Target, a bacterial SRPBCC domain-containing protein: MKFEITTEILINAPIDIVWKTLTNFEDYKNWNPFIINVSGEAHQGGKINVTIQNDATSKMSFKALVLENQENKQFSWRGKLLVRGIFDGEHKFRLEQIASNQTKLIHSEAFSGILVKPFLKNLQTKTKPGFERMNHALKVKLERQ

Starting design, a 71-residue helical minibinder: SEDDIVEKIFRLLEQLNEPQSNPFRVERLKELIEAIKELREQTKDEEDKEEMKKFAERLEKMLKEAEEKMQ

The two are predicted to dock like this:
């Protein structure tokens, strides 16, 4: 089965500042309520470890392959659990310049695998709101002044 | 319940995410295969059931490889 989450948010900040903040993975633990850790080789073709906060007491960690790292445009990875086909996710940050000090973030993930359907309720009720909380936290962080 | 089985499968997958020789890897793979089969029995969609069956077969192949490496 396949399922896609797509969210977007307008951020009143220059695109290069949004990009720098999104790719400063070491700082995620200080502002990001959803993706609490990204570590490893963040270049295209590199391998990273990602930890997501599912709820107040639950975390999920997985390995991912960086698919795209295009400065000021998009960063994406493909995560898997054990092997491809069980629960895979292609996670993407895409930036569009709206104005010199306004950037649109399109934050999405395409899920596939045999666990997607039995996990669909969790994806809709916890994962998608998690994307929204991250998007809002990024907006607040960058518009703080 | 289905939610309990899915949660168990995610825990097993996380435990198996390490590439090293784990003395419990064979046991974890056996538990995962059983959990996938149990989920399949609670699944109504025939296409989904077939995909789960194919995946259990892939895991059984991985189990045989892991058993051989323990010798």
């Amino acid at each position: 089965m396949k399922f896609e989450i797509t969210t977007e948010i307008l951020i009143n900040a220059p695109i290069d500042i949004v990009w720098k903040t999104l790719t400063n993975f070491e700082d995620y633990k200080n502002w990001n309520p959803f993706i609490i850790n990204v570590s490893g080789e963040a270049h295209q073709g590199g391998k990273i470890n990602v930890t997501i906060q599912n709820d107040a007491t639950s975390k999920m960690s997985f390995k991912a392959l960086v698919l795209e790292n295009q400065e000021n445009k998009q960063f994406s990875w493909r995560g898997k659990l054990l092997v491809r086909g069980i629960f895979d996710g292609e996670h993407k940050f895409r930036l569009e310049q709206i104005a010199s000090n306004q950037t649109k973030l399109i934050h999405s993930e395409a899920f596939s695998g045999i666990l997607v359907k039995p996990f669909l309720k969790n994806l809709q009720t916890k994962t998608k709101p998690g994307f929204e909380r991250m998007n809002h936290a990024l907006k607040v962080k960058l518009e703080r002044q | 319940s289905e939610d309990d089985i899915v949660e168990k499968i995610f825990r097993l997958l996380e435990q198996l995410n390490e590439p090293q020789s784990n003395p419990f890897r064979v046991e974890r793979l056996k538990e995962l295969i059983e959990a996938i089969k149990e989920l399949r029995e609670q699944t109504k969609d025939e296409e989904d059931k077939e995909e789960m069956k194919k995946f259990a077969e892939r895991l059984e192949k991985m189990l045989k490889e892991a058993e051989e490496k323990m010798q």

The site centers on a hydrophobic patch of the target, formed by helical Leu115, Pro118 and Phe119, strand residues Met60 and Leu81, and loop residues Leu82, Val83, Ile86 and Ile114, with Lys117 alongside. The binder initially meets it through its first and third helices. All structures and binding effects here are computed, not measured. Each step substitutes binder residues in the best design so far and is compared with that design.

Step 1 is p.Phe10Met, in the first helix, where the ring packs against target Met60, Leu81, Phe87, Leu115 and Phe119. The variant is predicted to bind more weakly. Methionine retains only Phe119 and adds Asn122; its flexible chain may hold the patch less firmly than a more rigid one.

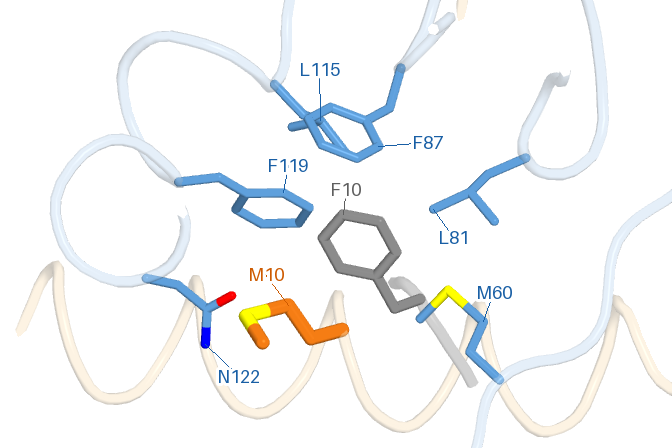
The p.Phe10Met substitution, old side chain gray and new orange, with target Met60, Leu81, Phe119 and Asn122 in blue. Only one of the repeated predictions is pictured each time, with dashes for its possible hydrogen bonds; the text goes by what most predictions agree on, which may be fewer bonds.

Step 2, p.Asn17Leu, replaces a first-helix residue that grazes target Ser61, Phe62, Lys63 and Leu82. It is predicted to be strongly deleterious. Leucine packs against Met60, Leu81 and Leu82, but binder Leu13 and Phe55 lose target Ile86 and Val83, respectively. This edge of the site may prefer a polar group.

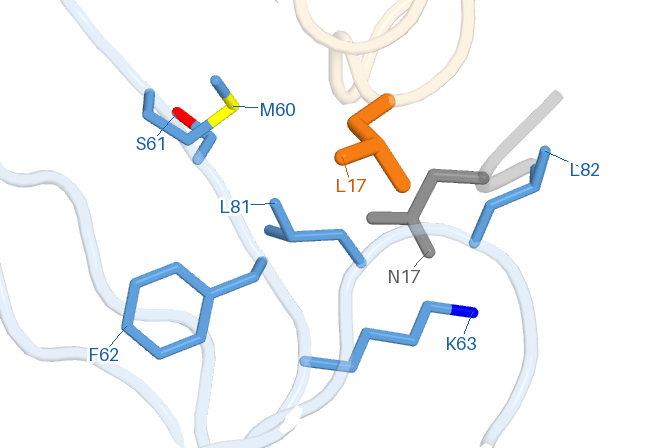
The p.Asn17Leu substitution with target Met60, Leu81 and Leu82.

Step 3 combines p.Glu2Met/p.Phe10Tyr/p.Asp45Ile. Phe10 lies in the patch, while Glu2 and loop residue Asp45 brush target Pro118 and Lys117, respectively. Predicted binding is much weaker. The pose shifts, and Tyr10 hydrogen-bonds to target Asn54 and Ser58 while giving up Leu81, Phe87 and Leu115. Its hydroxyl may draw the ring toward polar partners, though the substitutions cannot be separated.

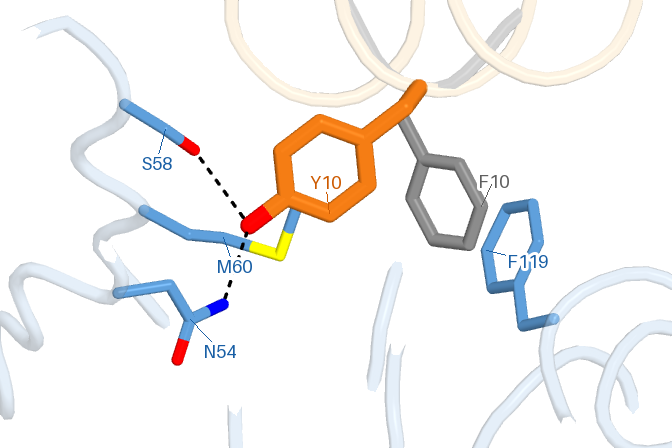
The p.Phe10Tyr substitution, old binder overlaid on the new pose, with target Asn54, Ser58, Met60 and Phe119.

Step 4 tries p.Asn17Glu at the light contact with target Ser61 to Lys63 and Leu82. It is predicted to be neutral, and Asn17 stays. Glutamate hydrogen-bonds to the Leu82 backbone, consistent with room for a polar residue here.

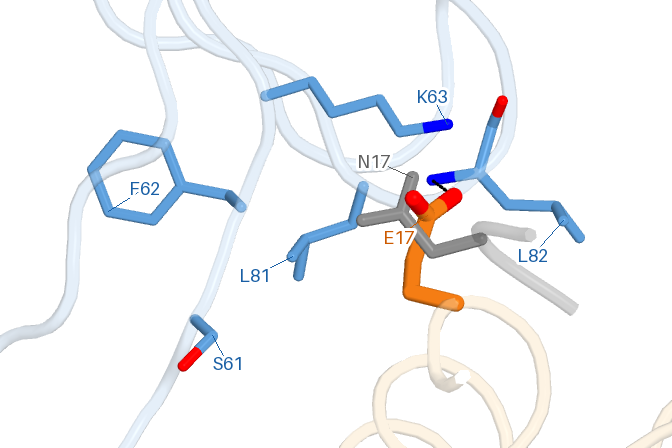
The p.Asn17Glu substitution with target Ser61, Lys63 and Leu82.

Step 5 is p.Ile9Phe/p.Met62Ile. Ile9 rests on target Leu115, and third-helix Met62 on Leu82 and Val83. The pair is predicted to be severely damaging. No reliable binding arrangement emerges, so contacts cannot identify the cause.

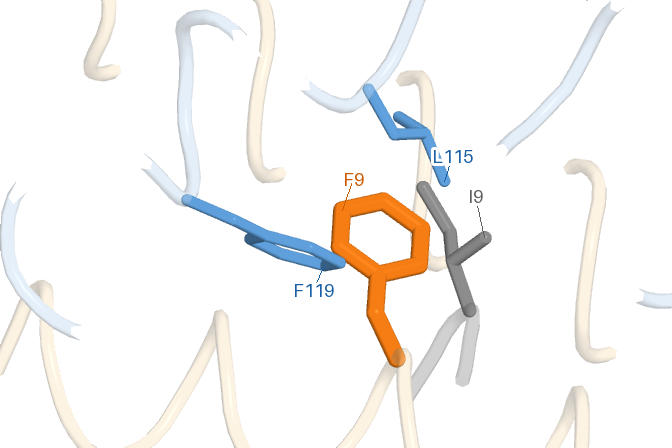
The p.Ile9Phe substitution with target Leu115 and Phe119.

In step 6, p.Glu2Val/p.Asn17Asp/p.Pro19Val, the first two positions lightly meet the target near Pro118 and Ser61, and loop residue Pro19 has no lasting contact. The set is predicted to be tolerated, without gain, and is not kept. Asp17 lies against target Lys63 and stays polar, while the valines add no packing.

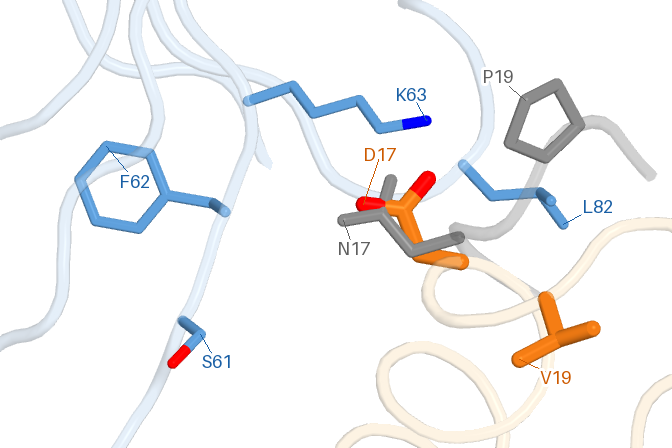
The p.Asn17Asp/p.Pro19Val substitutions with target Ser61, Lys63 and Leu82.

Step 7, p.Phe10Gln/p.Glu14Tyr/p.Leu16Tyr, alters the first helix where Phe10 fills the patch, Glu14 skims target Ser61 and Leu16 leans on Leu82. The design is predicted to bind far more weakly, and its placement is uncertain. A polar amide among hydrophobic residues is a plausible cost, but either tyrosine could contribute.

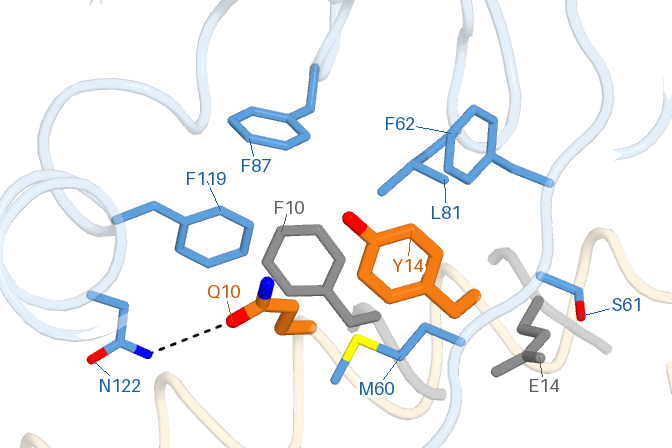
The p.Phe10Gln/p.Glu14Tyr substitutions with target Met60, Ser61, Leu81 and Phe119.

Step 8 is p.Thr43Asp/p.Asp48Tyr/p.Arg58Leu. Loop residue Thr43 has no stable contact; in the third helix, Asp48 forms a salt bridge with target Lys117 and Arg58 hydrogen-bonds to the Arg84 backbone. The combination is predicted to be beneficial and is carried forward. In a shifted pose, Asp43 takes over the salt bridge, and Tyr48 packs against Ile114 and Lys117 and hydrogen-bonds to the Ile114 backbone. Leu58 only grazes Val83. Binder Asp3 now pairs with target Lys121, while Phe10 leaves Leu81 and Phe87. Adding packing while preserving the charge pairing may explain the gain, but no substitution is tested alone.

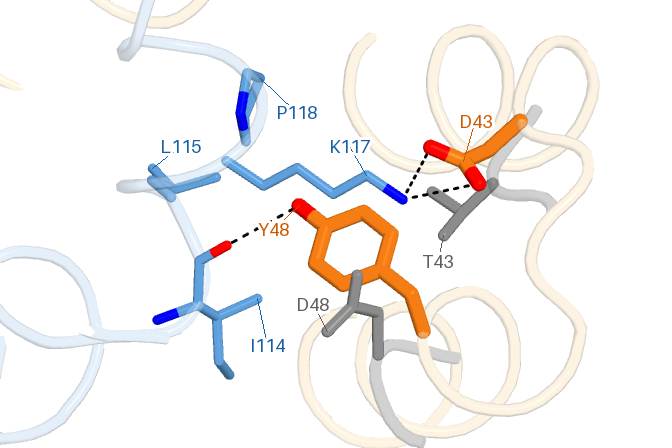
The p.Thr43Asp/p.Asp48Tyr substitutions with target Ile114 and Lys117.

Step 9, p.Val6Trp, enlarges a first-helix residue seated on target Pro118 and Phe119. It is predicted to be highly damaging. Tryptophan keeps only Phe119, and the salt bridge from binder Asp3 to target Lys121 disappears. The indole probably crowds a spot suited to a small side chain.

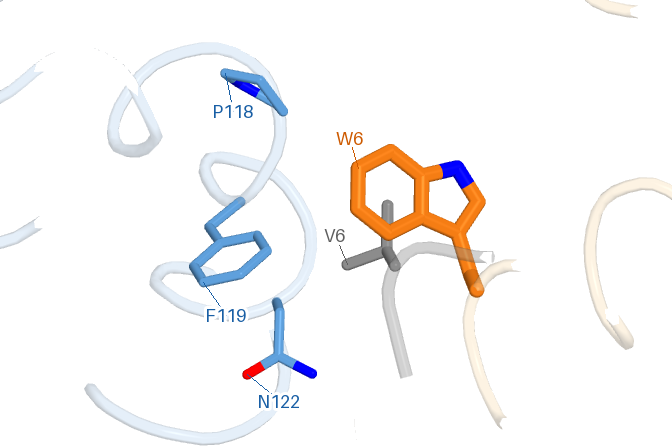
The p.Val6Trp substitution with target Pro118 and Phe119.

Step 10 is p.Arg11Ser/p.Phe55Trp/p.Met62Trp. Arg11 makes no regular contact, third-helix Phe55 packs against target Leu82, Ile86, Ile114 and Leu115, and Met62 now just reaches Leu82. Weaker binding is predicted. Trp55 spreads along target Val83 to Ile86 and keeps Ile114 but loses Leu82 and Leu115, while Trp62 covers Leu82 and Val83. The rings may be too bulky to seat well, although neither is isolated.

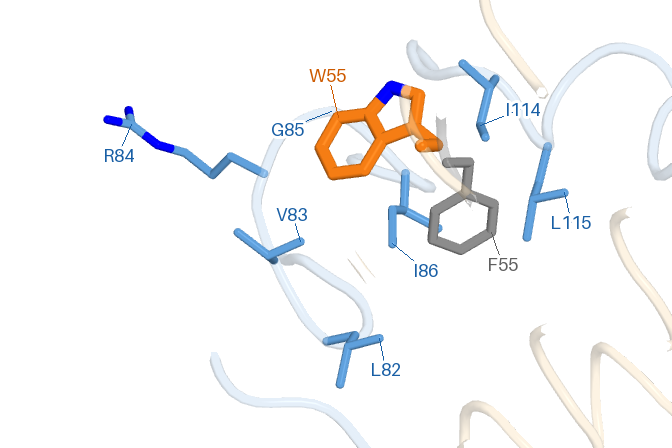
The p.Phe55Trp substitution with target Val83, Ile86, Ile114 and Leu115.

Step 11, p.Phe55Leu, changes only the ring lying among target Leu82, Ile86, Ile114 and Leu115. The variant is predicted to bind more tightly and becomes the best design so far. Leucine keeps all but Leu82, and binder Ile36 gains packing against target Leu115. The smaller side chain likely lets the second helix settle closer.

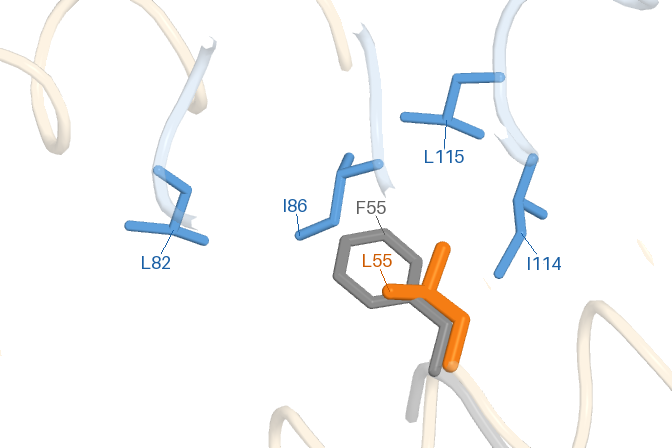
The p.Phe55Leu substitution with target Leu82, Ile86, Ile114 and Leu115.

Step 12 applies p.Ile36Leu to that second-helix contact with target Leu115. The substitution is predicted to be deleterious. Leucine loses Leu115 and scarcely reaches Ile114, and binder Ile9 and Leu13 come off target Phe119. Since the side chains are isomers, the branching position probably matters.

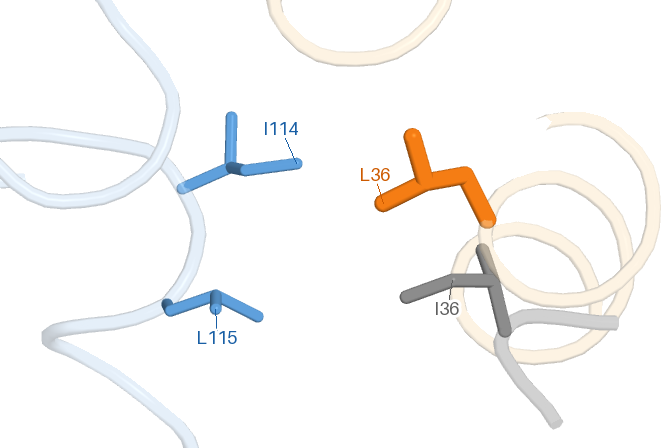
The p.Ile36Leu substitution with target Ile114 and Leu115.

Step 13 is p.Met52Phe, at a third-helix position in slight contact with target Ile114. Binding is predicted to be much weaker. The ring lands on Pro118, which binder Val6 no longer touches, and the salt bridge to target Lys121 breaks. The new contact seems to displace better ones.

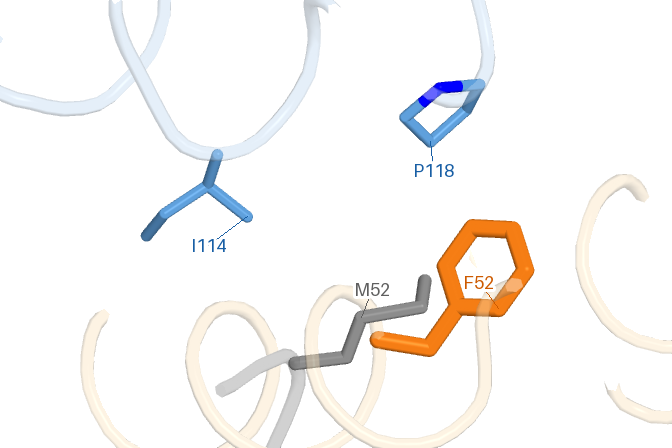
The p.Met52Phe substitution with target Ile114 and Pro118.

Step 14, p.Asp45Ser/p.Glu51Leu, removes acidic residues that brush target Lys117 and Ile114, respectively. It is predicted to be damaging. Neither replacement packs firmly, and binder Ile36 and Tyr48 lose packing against target Leu115 and Ile114. Reduced negative charge near Lys117 might contribute.

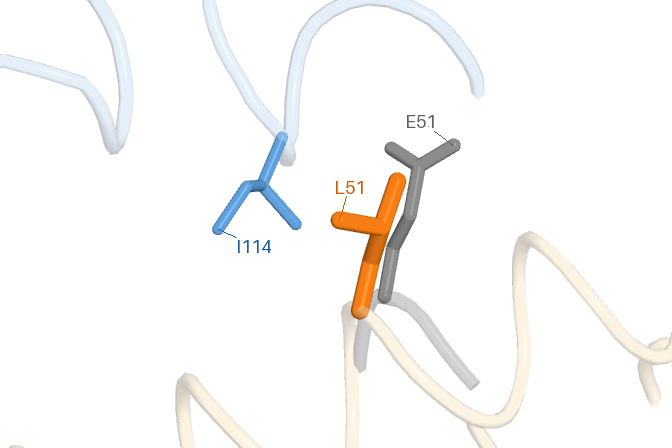
The p.Glu51Leu substitution with target Ile114.

Step 15 is p.Phe10Ile/p.Glu14Ala. Phe10 now packs against target Met60 and Phe119, and Glu14 lies on Met60 and hydrogen-bonds to its backbone. The pair is predicted to be advantageous and is kept. Ile10 contacts Phe119 and Asn122, while Ala14 still covers Met60. Methionine had the same partners as Ile10 in step 1, so those contacts do not explain the gain. Isoleucine's stiffer shape, alanine's helix preference or the pose adopted since then may be responsible.

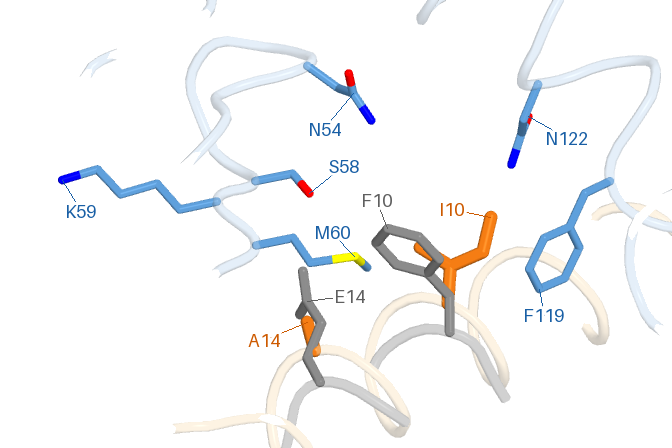
The p.Phe10Ile/p.Glu14Ala substitutions with target Met60, Phe119 and Asn122.

Step 16 combines p.Ile9Ser/p.Asn17Glu/p.Glu51Leu. Ile9 packs against target Phe119, Asn17 now touches Leu81 and hydrogen-bonds to the Ser61 and Leu82 backbones, and Glu51 grazes Ile114. The design is predicted to bind far more weakly. Ser9 loses Phe119, Glu17 makes neither hydrogen bond, and Leu51 remains peripheral. Lost hydrophobic packing at position 9 is a plausible contributor.

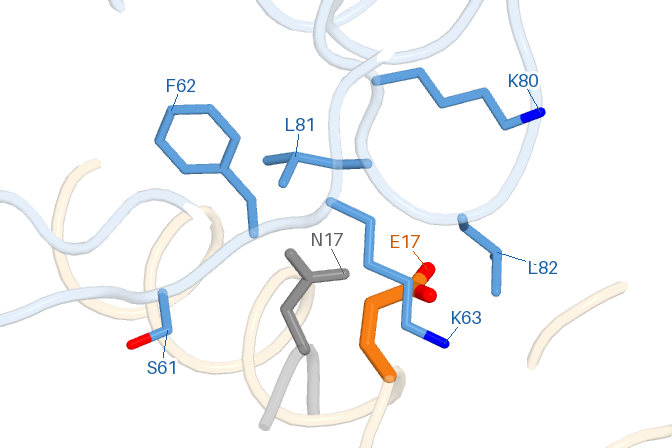
The p.Asn17Glu substitution with target Ser61, Lys63, Leu81 and Leu82.

Step 17 makes p.Asn17Glu alone, replacing the amide that bridges the target Ser61 and Leu82 backbones. It is predicted to be neutral, so Asn17 remains. Glutamate keeps the Leu82 hydrogen bond and the Leu81 packing. The loss in step 16 therefore probably involves Ser9, Leu51 or both.

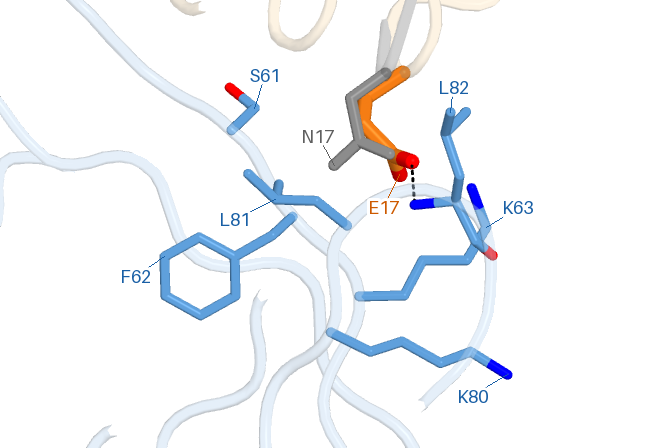
The p.Asn17Glu substitution with target Ser61, Leu81 and Leu82.

Step 18 is p.Ile10Met/p.Asp43Lys/p.Tyr48Gln. Ile10 meets target Phe119 and Asn122, Asp43 pairs with Lys117, and Tyr48 holds Ile114 and Lys117. The set is predicted to be deleterious. The pose moves: Met10 reaches Met60, Leu81 and Phe87, Lys43 turns to Pro118, and Gln48 lets go of Ile114. The salt bridges to target Lys117 and Lys121 both vanish, which may outweigh the added packing.

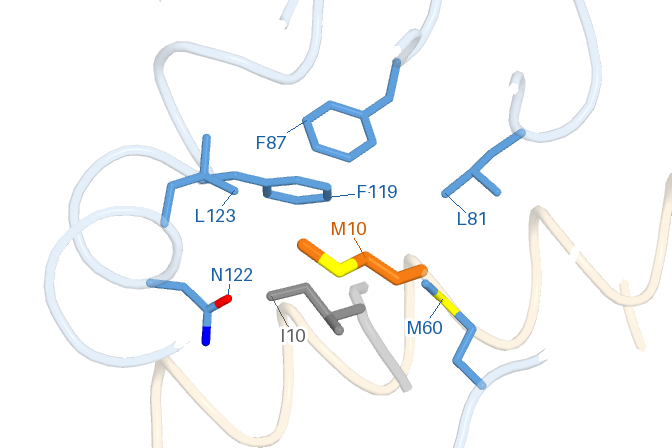
The p.Ile10Met substitution with target Met60, Leu81, Phe87 and Phe119.

Step 19, p.Gln20Ile/p.Asn22Tyr, changes loop residues with no persistent target contact. Predicted binding is essentially unchanged, and the pair is not kept. The replacements also stay clear of the target, which likely explains the lack of effect.

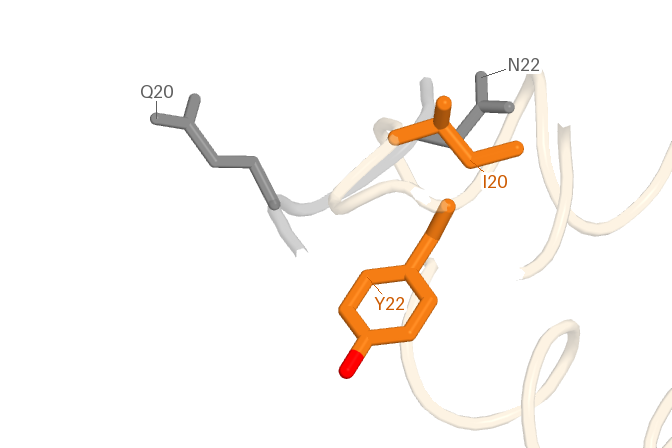
The p.Gln20Ile/p.Asn22Tyr substitutions, old binder overlaid on the new pose, with no target residue near enough to draw.

The best design overall comes from step 15 and carries p.Phe10Ile/p.Glu14Ala/p.Thr43Asp/p.Asp48Tyr/p.Phe55Leu/p.Arg58Leu. It is predicted to bind far more tightly than the starting design, with a confidently modelled interface.

Final sequence: SEDDIVEKIIRLLAQLNEPQSNPFRVERLKELIEAIKELREQDKDEEYKEEMKKLAELLEKMLKEAEEKMQ

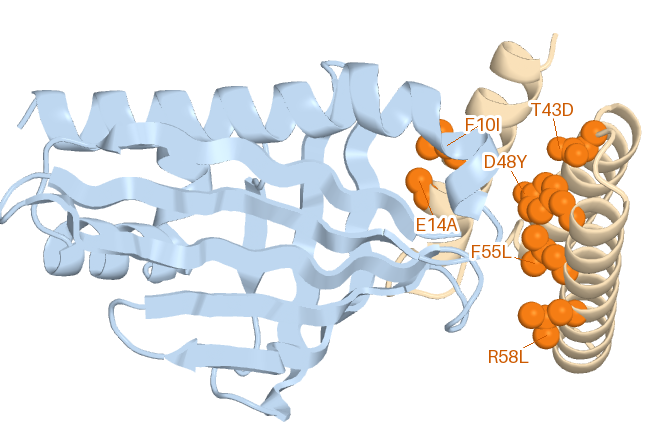
The final complex, target pale blue and binder pale orange, with side chains that differ from the start as orange spheres.

The predictions favor compact aliphatic side chains over this target's hydrophobic patch. Binder Val6, Ile9, Ile10 and Leu13 surround target Phe119, with Leu13 also reaching Leu81 and Leu82, and Ala14 covers Met60. Binder Leu55 sits among target Ile86, Ile114 and Leu115, supported by Ile36 on Leu115, Leu39 on Pro118 and Met62 on Leu82.

At the rim, they favor acidic residues at binder positions 3 and 43, facing target Lys121 and Lys117, a tyrosine at 48 that both packs against and hydrogen-bonds to target Ile114, and a polar residue at 17 near the target Leu82 backbone.

They disfavor large rings at binder positions 6 and 52, leucine at 17 or 36, and methionine at 10. On evidence from combined substitutions only, they also argue against polar groups at 9 or 10, tryptophan at 55 and removing the acidic residues near target Lys117. An added contact is worth little in these models if it dislodges the existing ones.